# Reshaping a minibinder against a TetR family regulator

Our starting design was an 81-residue minibinder that rested its first and third helices against the target, a TetR family transcriptional regulator from Microbacterium.

Target sequence: MSDTKNGRTDYGTGKEALIRAAIRAVATGGLRRLTYRSVAAEAGVAHGLVVHHFGSIQNLLHEALRFAATESLALSSFYPPVDTVDEFAEGLAELAEKDAAVQAFQYELVLESRRDPALVPEIEAYHAQYRAAIHRQLHHFGLRDEALTDLVWATLDGIVFQQTALGRTETSRASLERLRSLLRGLMSERAHS

Starting binder: SEEEREEMKEVLLEIIKEYFEKLDIIIRIKHFRGFLSEEEAKKIKERLEKLKKEYKKMSLEELIELEKELRKLSKKLIALS

Predicted starting complex, target first:
Amino acid sequence: MSDTKNGRTDYGTGKEALIRAAIRAVATGGLRRLTYRSVAAEAGVAHGLVVHHFGSIQNLLHEALRFAATESLALSSFYPPVDTVDEFAEGLAELAEKDAAVQAFQYELVLESRRDPALVPEIEAYHAQYRAAIHRQLHHFGLRDEALTDLVWATLDGIVFQQTALGRTETSRASLERLRSLLRGLMSERAHS
Amino acid sequence: SEEEREEMKEVLLEIIKEYFEKLDIIIRIKHFRGFLSEEEAKKIKERLEKLKKEYKKMSLEELIELEKELRKLSKKLIALS
Repeated sequence: MSDTKNGRTDYGTGKEALIRAAIRAVATGGLRRLTYRSVAAEAGVAHGLVVHHFGSIQNLLHEALRFAATESLALSSFYPPVDTVDEFAEGLAELAEKDAAVQAFQYELVLESRRDPALVPEIEAYHAQYRAAIHRQLHHFGLRDEALTDLVWATLDGIVFQQTALGRTETSRASLERLRSLLRGLMSERAHS
Repeated sequence: SEEEREEMKEVLLEIIKEYFEKLDIIIRIKHFRGFLSEEEAKKIKERLEKLKKEYKKMSLEELIELEKELRKLSKKLIALS
């Protein structure tokens, strides 16, 4: 019998370690690598612990998605609103570089949701959170165009996607600065109209 | 006007609440990844818990300064790597 059986250690540190192992397994080998055995091997534990914490691989996948989305949003500069365009999306290229596995995991699941309807509500929920954060930021800058919100979201998502797949952090930085320049121009036009 | 000040205060209270939630998550992430010691994390969390008890009673000017401090702290913690 474990000293920490069904205690705080089992529900805290151990559970998070398994979630991170699942994220890495999917990020490197795709959803086919998401098995009790592969997750346990990645985490360096017995696979019974995976069953204990999650009950099923599908539950692990869903918890891992929610965990990854929560972490990505919290580390972003998209919310709460910032005062200047210079601060908007600050550090995004660096985040994408350092957390490529987390991003790759999420992109795998976005595409998988085309084949697995159970994933759609969770994908839609976290995408809506990002869009809402960008919408609020643009409104804070005085930019109230819904199509602009969608354009900026698609642009940021595309930059992160390409960096996750191909690297080239410097290209991402340059693209982000160009986006900031375009936003400054739009803000200037509104101030003069 | 007093109406404008109250509206600004309501916005700042919401933003500050979001920073508290965001910072709780960031601290956990950075501590887990080894960029923030247990003692450093504890000190920051204790400071945040004190502010969580006090911020709703702050003046508009105090809330403006608090938002700036929380934003700065958020940037600092995110940069740890």

The binder's first helix covered a largely nonpolar patch formed by the target's Ala74, Leu75, Tyr79 and Pro80, with binder Lys22 hydrogen-bonding to the backbone there. The third helix offered positive charges to the target's Glu87 and Glu90.

Every structure and outcome here was computed, and none was confirmed by experiment. Each trial changed binder residues in the best design so far.

## Trial 1: glutamate 21 to aspartate, phenylalanine 32 to tyrosine, serine 81 to asparagine

Glu21 had no steady partner, Phe32 lay against target Glu16 and Arg20, and Ser81 met target Lys98. With these changes, the binder ended up binding about as well as before in the prediction. Tyr32 kept only Arg20, and Asn81 still met Lys98. The starting design stayed.

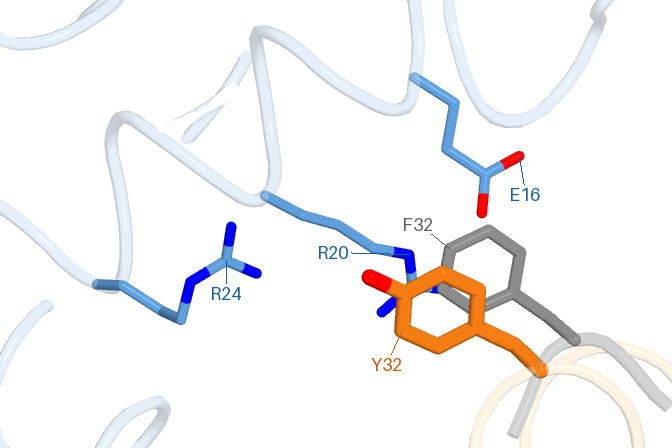
Phenylalanine 32 to tyrosine, with the old side chain gray, the new one orange, and target Glu16, Arg20 and Arg24 blue. Dashes in these pictures mark polar contacts in a single prediction; the text counts only contacts that most of the models share.

## Trial 2: lysine 9 to alanine, phenylalanine 32 to tyrosine

Lys9 made no lasting contact, while Phe32 touched target Glu16 and Arg20. For this binder, the pair was predicted to be binding-neutral and was set aside. Ala9 stayed out of the interface, and Tyr32 again held only Arg20.

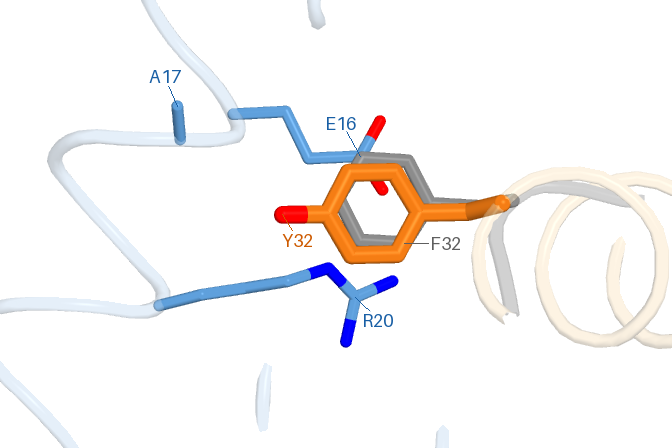
Phenylalanine 32 to tyrosine, beside target Glu16, Ala17 and Arg20.

## Trial 3: glutamate 18 to phenylalanine, lysine 75 to glutamate

Glu18 rested on target Tyr79 and formed a salt bridge with Arg136; Lys75 bridged to target Glu87 and Glu90. This variant's predicted binding was far weaker than that of the best design so far. It could not be placed reliably. Putting a negative charge opposite two glutamates plausibly hurt, although we cannot separate the changes.

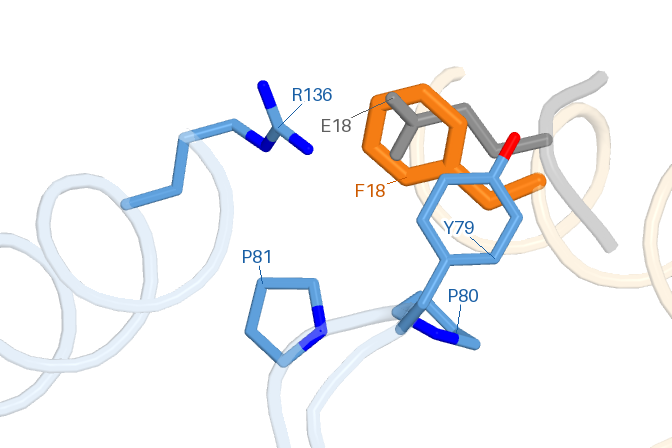
Glutamate 18 to phenylalanine, beside target Tyr79, Pro80, Pro81 and Arg136.

## Trial 4: tyrosine 19 to valine, isoleucine 25 to serine, phenylalanine 32 to lysine, isoleucine 78 to histidine

On the target, Tyr19 covered Pro80, Ile25 met Ala74, Phe32 touched Glu16 and Arg20, and Ile78 met Leu75. Under this variant, the modelled interaction was strongly disfavoured. No dependable arrangement emerged, probably because so much nonpolar surface went at once.

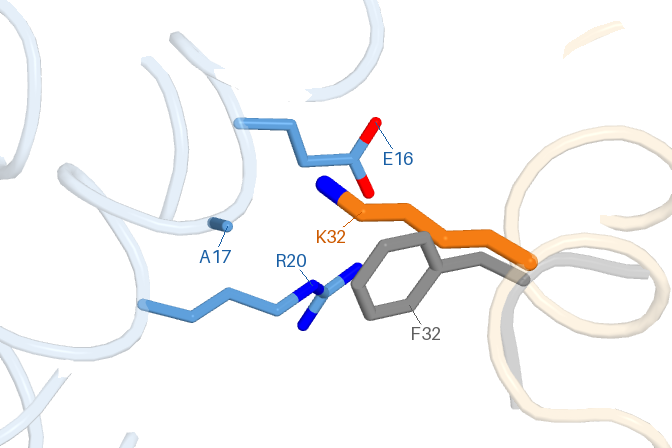
Phenylalanine 32 to lysine, overlaid on the earlier pose near target Glu16, Ala17 and Arg20.

## Trial 5: phenylalanine 32 to tyrosine, lysine 68 to glutamate, serine 81 to asparagine

Phe32 touched target Glu16 and Arg20, Ser81 met target Lys98, and Lys68 had no regular partner. Predicted binding ended up about where it had been, so nothing was kept. Tyr32 and Asn81 preserved those contacts. This charge reversal was presumably tolerated because position 68 stayed outside the interface.

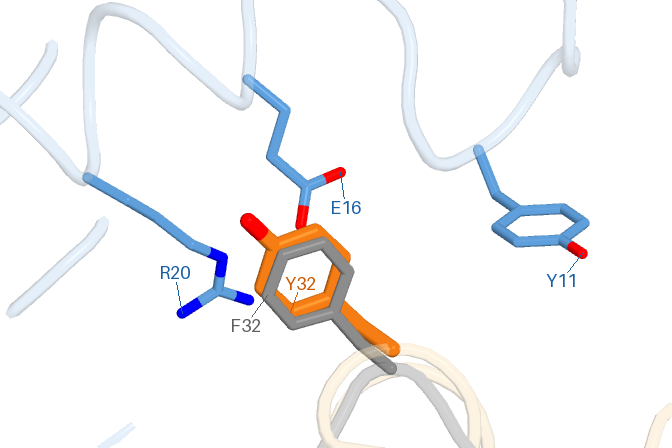
Phenylalanine 32 to tyrosine, beside target Tyr11, Glu16 and Arg20.

## Trial 6: isoleucine 25 to methionine, isoleucine 29 to lysine, lysine 75 to arginine, isoleucine 78 to leucine

Between them, the isoleucines covered target Glu71, Ala74 and Leu75, while Lys75 paired with target Glu87 and Glu90. Together, the changes greatly hindered predicted binding, leaving no trustworthy placement. My suspect is Lys29, a charge where the target's Leu75 had met hydrocarbon, but no variant isolated it.

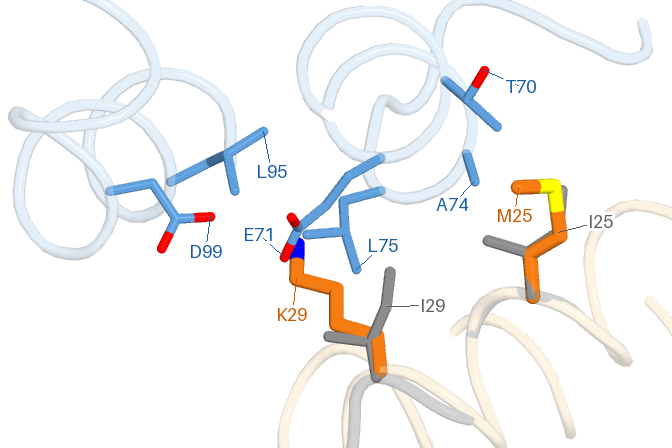
Isoleucine 29 to lysine and isoleucine 25 to methionine, overlaid on the earlier pose near target Glu71, Ala74 and Leu75.

## Trial 7: arginine 28 to lysine, lysine 75 to arginine

Arg28 bridged to target Glu16, and Lys75 to target Glu87 and Glu90. Computed binding was on par with the best design so far, which stayed. Lys28 only grazed Glu16, while Arg75 kept both bridges, suggesting that either positive side chain suited position 75.

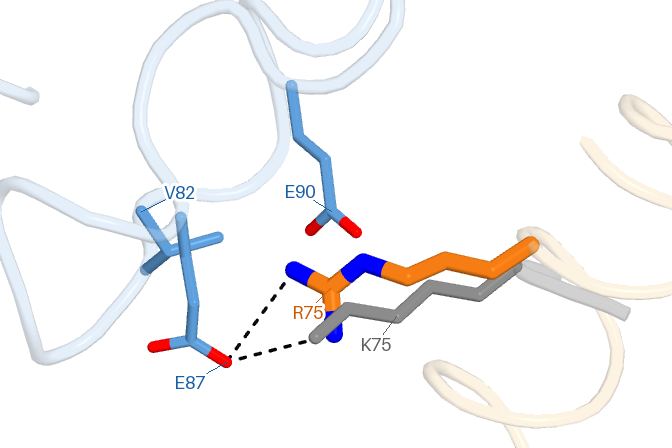
Lysine 75 to arginine, beside target Val82, Glu87 and Glu90.

## Trial 8: valine 11 to tyrosine, glutamate 18 to methionine, phenylalanine 32 to tyrosine

Val11 lacked a steady contact, Glu18 engaged target Tyr79 and Arg136, and Phe32 touched target Glu16 and Arg20. The predicted interaction was essentially unaffected, and the changes were dropped. Binder Tyr11 hydrogen-bonded to target His140, and Met18 lay across target Tyr79, Pro80 and Arg136. Binder Lys75 lost target Glu90, perhaps offsetting those gains.

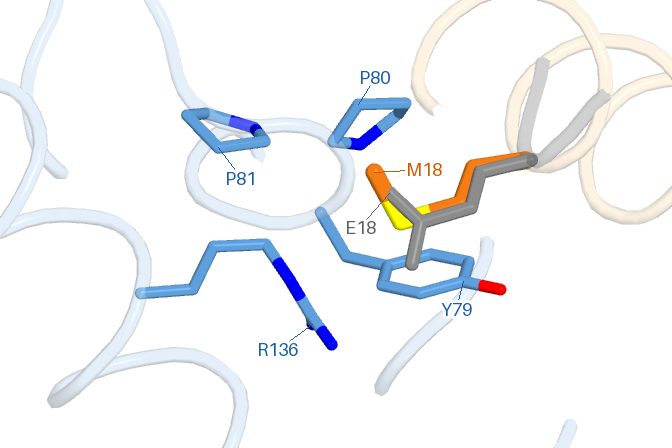
Glutamate 18 to methionine, beside target Tyr79, Pro80, Pro81 and Arg136.

## Trial 9: valine 11 to tyrosine, glutamate 21 to aspartate, glutamate 67 to lysine

None of these residues had touched the target consistently. The binder ended up binding better in the prediction, and all three changes were carried forward. Binder Tyr11 leaned on target His140, and Lys67 formed a salt bridge with target Asp83. A ring with longer reach and a complementary charge probably widened the interface, though the credit belongs to the set.

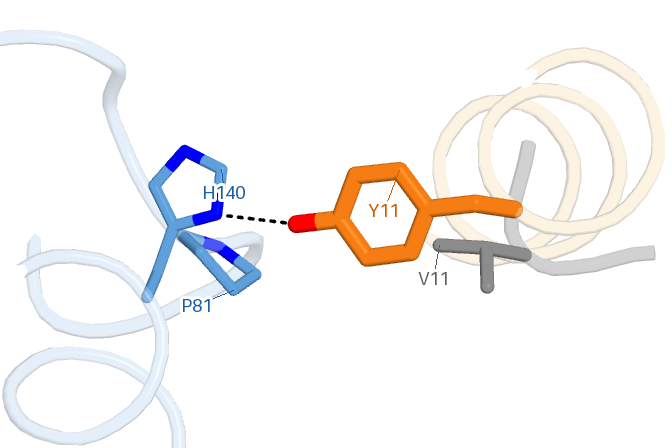
Valine 11 to tyrosine, beside target Pro81 and His140.

## Trial 10: glutamate 18 to methionine, phenylalanine 32 to tyrosine

Glu18 now touched target Pro80 and bridged to Arg136, while Phe32 met target Thr13, Glu16 and Arg20. The pair was computed to be binding-neutral and was not kept. Met18 spread over target Tyr79, Pro80 and Arg136, and Tyr32 let go of Thr13. Gains and losses apparently balanced.

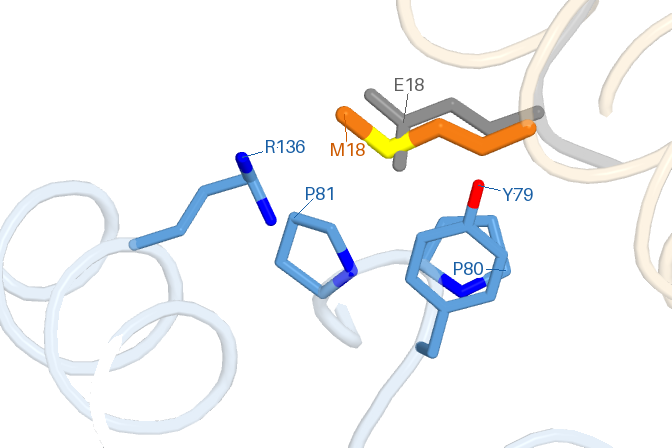
Glutamate 18 to methionine, with target Tyr79, Pro80, Pro81 and Arg136.

## Trial 11: glutamate 18 to methionine, isoleucine 26 to valine, phenylalanine 32 to tyrosine, serine 81 to asparagine

Glu18 and Phe32 began with those same partners; Ile26 only brushed target Ala74 and Leu75, and Ser81 grazed target Lys98. Predicted binding was stronger than that of the best design so far, and all four changes were adopted.

Met18 repeated its contacts, Tyr32 held target Arg20, Val26 settled against target Ala74, and Asn81 hydrogen-bonded to Lys98. Comparison with the previous trial points to Val26, Asn81 or both, at least in this company.

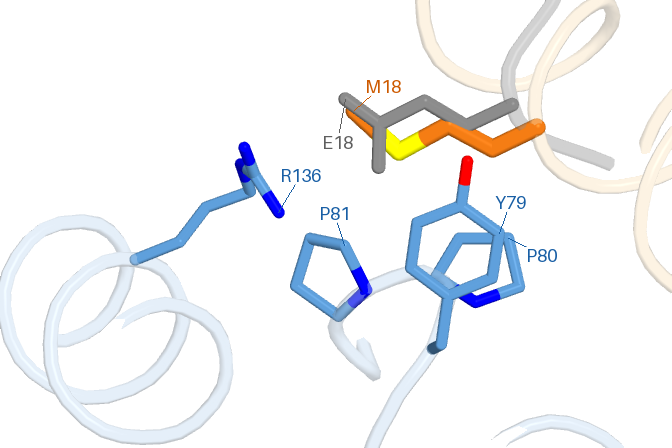
Glutamate 18 to methionine, near target Tyr79, Pro80, Pro81 and Arg136.

## Trial 12: arginine 33 to glutamate, arginine 71 to lysine

Arg33 bridged to target Asp99 but sat near the target's likewise positive Arg20; Arg71 paired with target Glu87. Under this variant, the modelled interaction was favoured, and both changes were kept. Glu33 merely skimmed target Arg8, while Lys71 bridged to target Asp83 and Glu87. Less repulsion and better charge pairing may both have contributed, even as binder Asn81 lost its hydrogen bond.

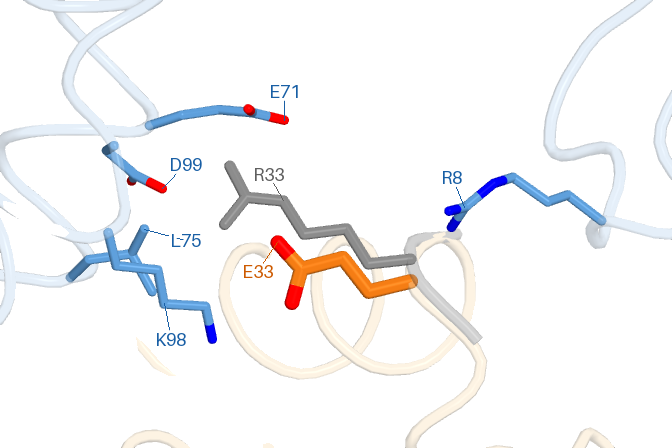
Arginine 33 to glutamate, among target Arg8, Glu71, Leu75, Lys98 and Asp99.

## Trial 13: valine 26 to tyrosine, arginine 28 to methionine, tyrosine 32 to arginine

Val26 met target Ala74, Arg28 now lay against target Tyr11 and bridged to Glu71, and Tyr32 rested on target Arg8 and Arg20. Predicted binding ended up far worse.

The binder shifted. Tyr26 reached target Leu75, Met28 made only glancing contact, and Arg32 paired with target Glu16 but approached the positive Arg20. Binder Lys22 no longer nestled against target Ala74 and Tyr79. Added bulk and rearranged charges may have unseated the helix.

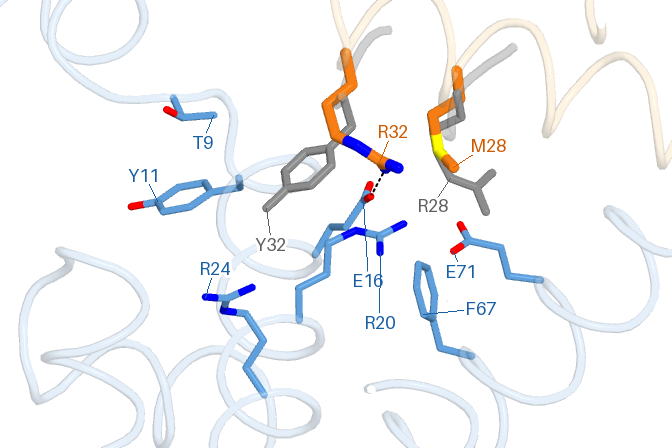
Tyrosine 32 to arginine and arginine 28 to methionine, near target Tyr11, Glu16, Arg20 and Glu71.

## Trial 14: tyrosine 11 to glutamate, methionine 18 to glutamine, isoleucine 27 to proline

Binder Tyr11 both touched and hydrogen-bonded to target His140, Met18 covered target Tyr79, Pro80 and Arg136, and Ile27 had no steady partner. These changes hindered predicted binding. Glu11 lost His140, Gln18 lost Arg136, and binder Ile15 left target Pro80 and Pro81. Proline, lacking a backbone hydrogen-bond donor, may also have disturbed the helix.

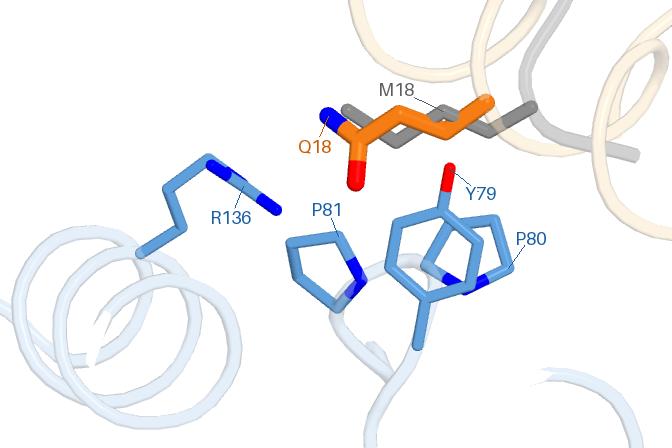
Methionine 18 to glutamine, beside target Tyr79, Pro80, Pro81 and Arg136.

## Trial 15: tyrosine 11 to tryptophan, lysine 67 to aspartate

Binder Tyr11 held target His140, and Lys67 paired with target Asp83. Computed binding was weaker than that of the best design so far. Trp11 covered target Pro81, Arg136 and His140 but made no hydrogen bond to the histidine. Asp67 lost the bridge, and binder Lys75 lost target Glu90. Broader packing apparently could not repay those losses.

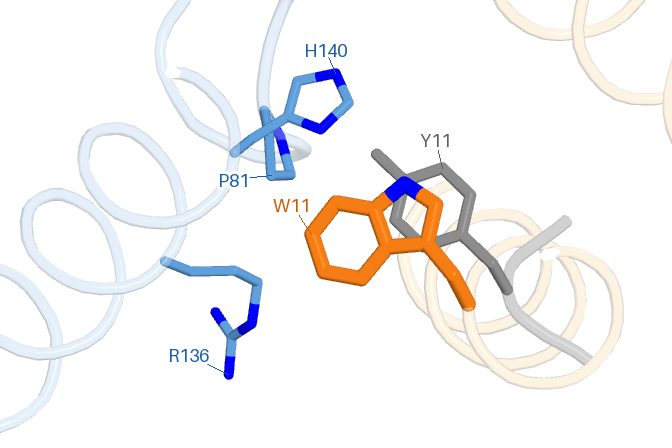
Tyrosine 11 to tryptophan, beside target Pro81, Arg136 and His140.

## What this target wants

The best design overall came from trial 12 and included the changes from trials 9 and 11. It was predicted to bind far better than the start, with a confidently modelled interface.

Final binder: SEEEREEMKEYLLEIIKMYFDKLDIVIRIKHYEGFLSEEEAKKIKERLEKLKKEYKKMSLEELIELKKELKKLSKKLIALN

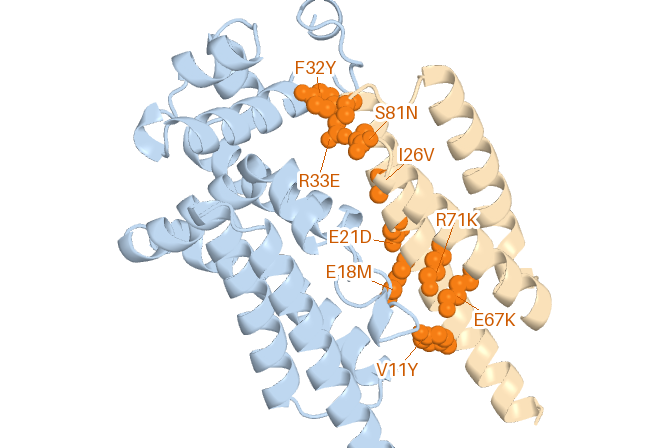
The final complex, with the target pale blue, the binder pale orange and side chains that differ from the start as orange spheres.

So what should you take away? The predictions favoured a largely nonpolar binder face: Ile15, Met18 and Tyr19 around target Pro80, and Ile25, Val26, Ile29 and Ile78 over target Ala74 and Leu75, with binder Lys22 bonding to the backbone between them. At the edges, they favoured a design with tyrosine at binder position 11 against target His140 and an aromatic ring at 32 against target Arg20.

They also favoured positive side chains at binder positions 67, 71 and 75, facing target Asp83, Glu87 and Glu90. They argued against acids at 67 or 75, extra positive charge near target Arg20, polar or bulky replacements over target Ala74 and Leu75, and proline within the first helix, although each warning came from changes made in combination.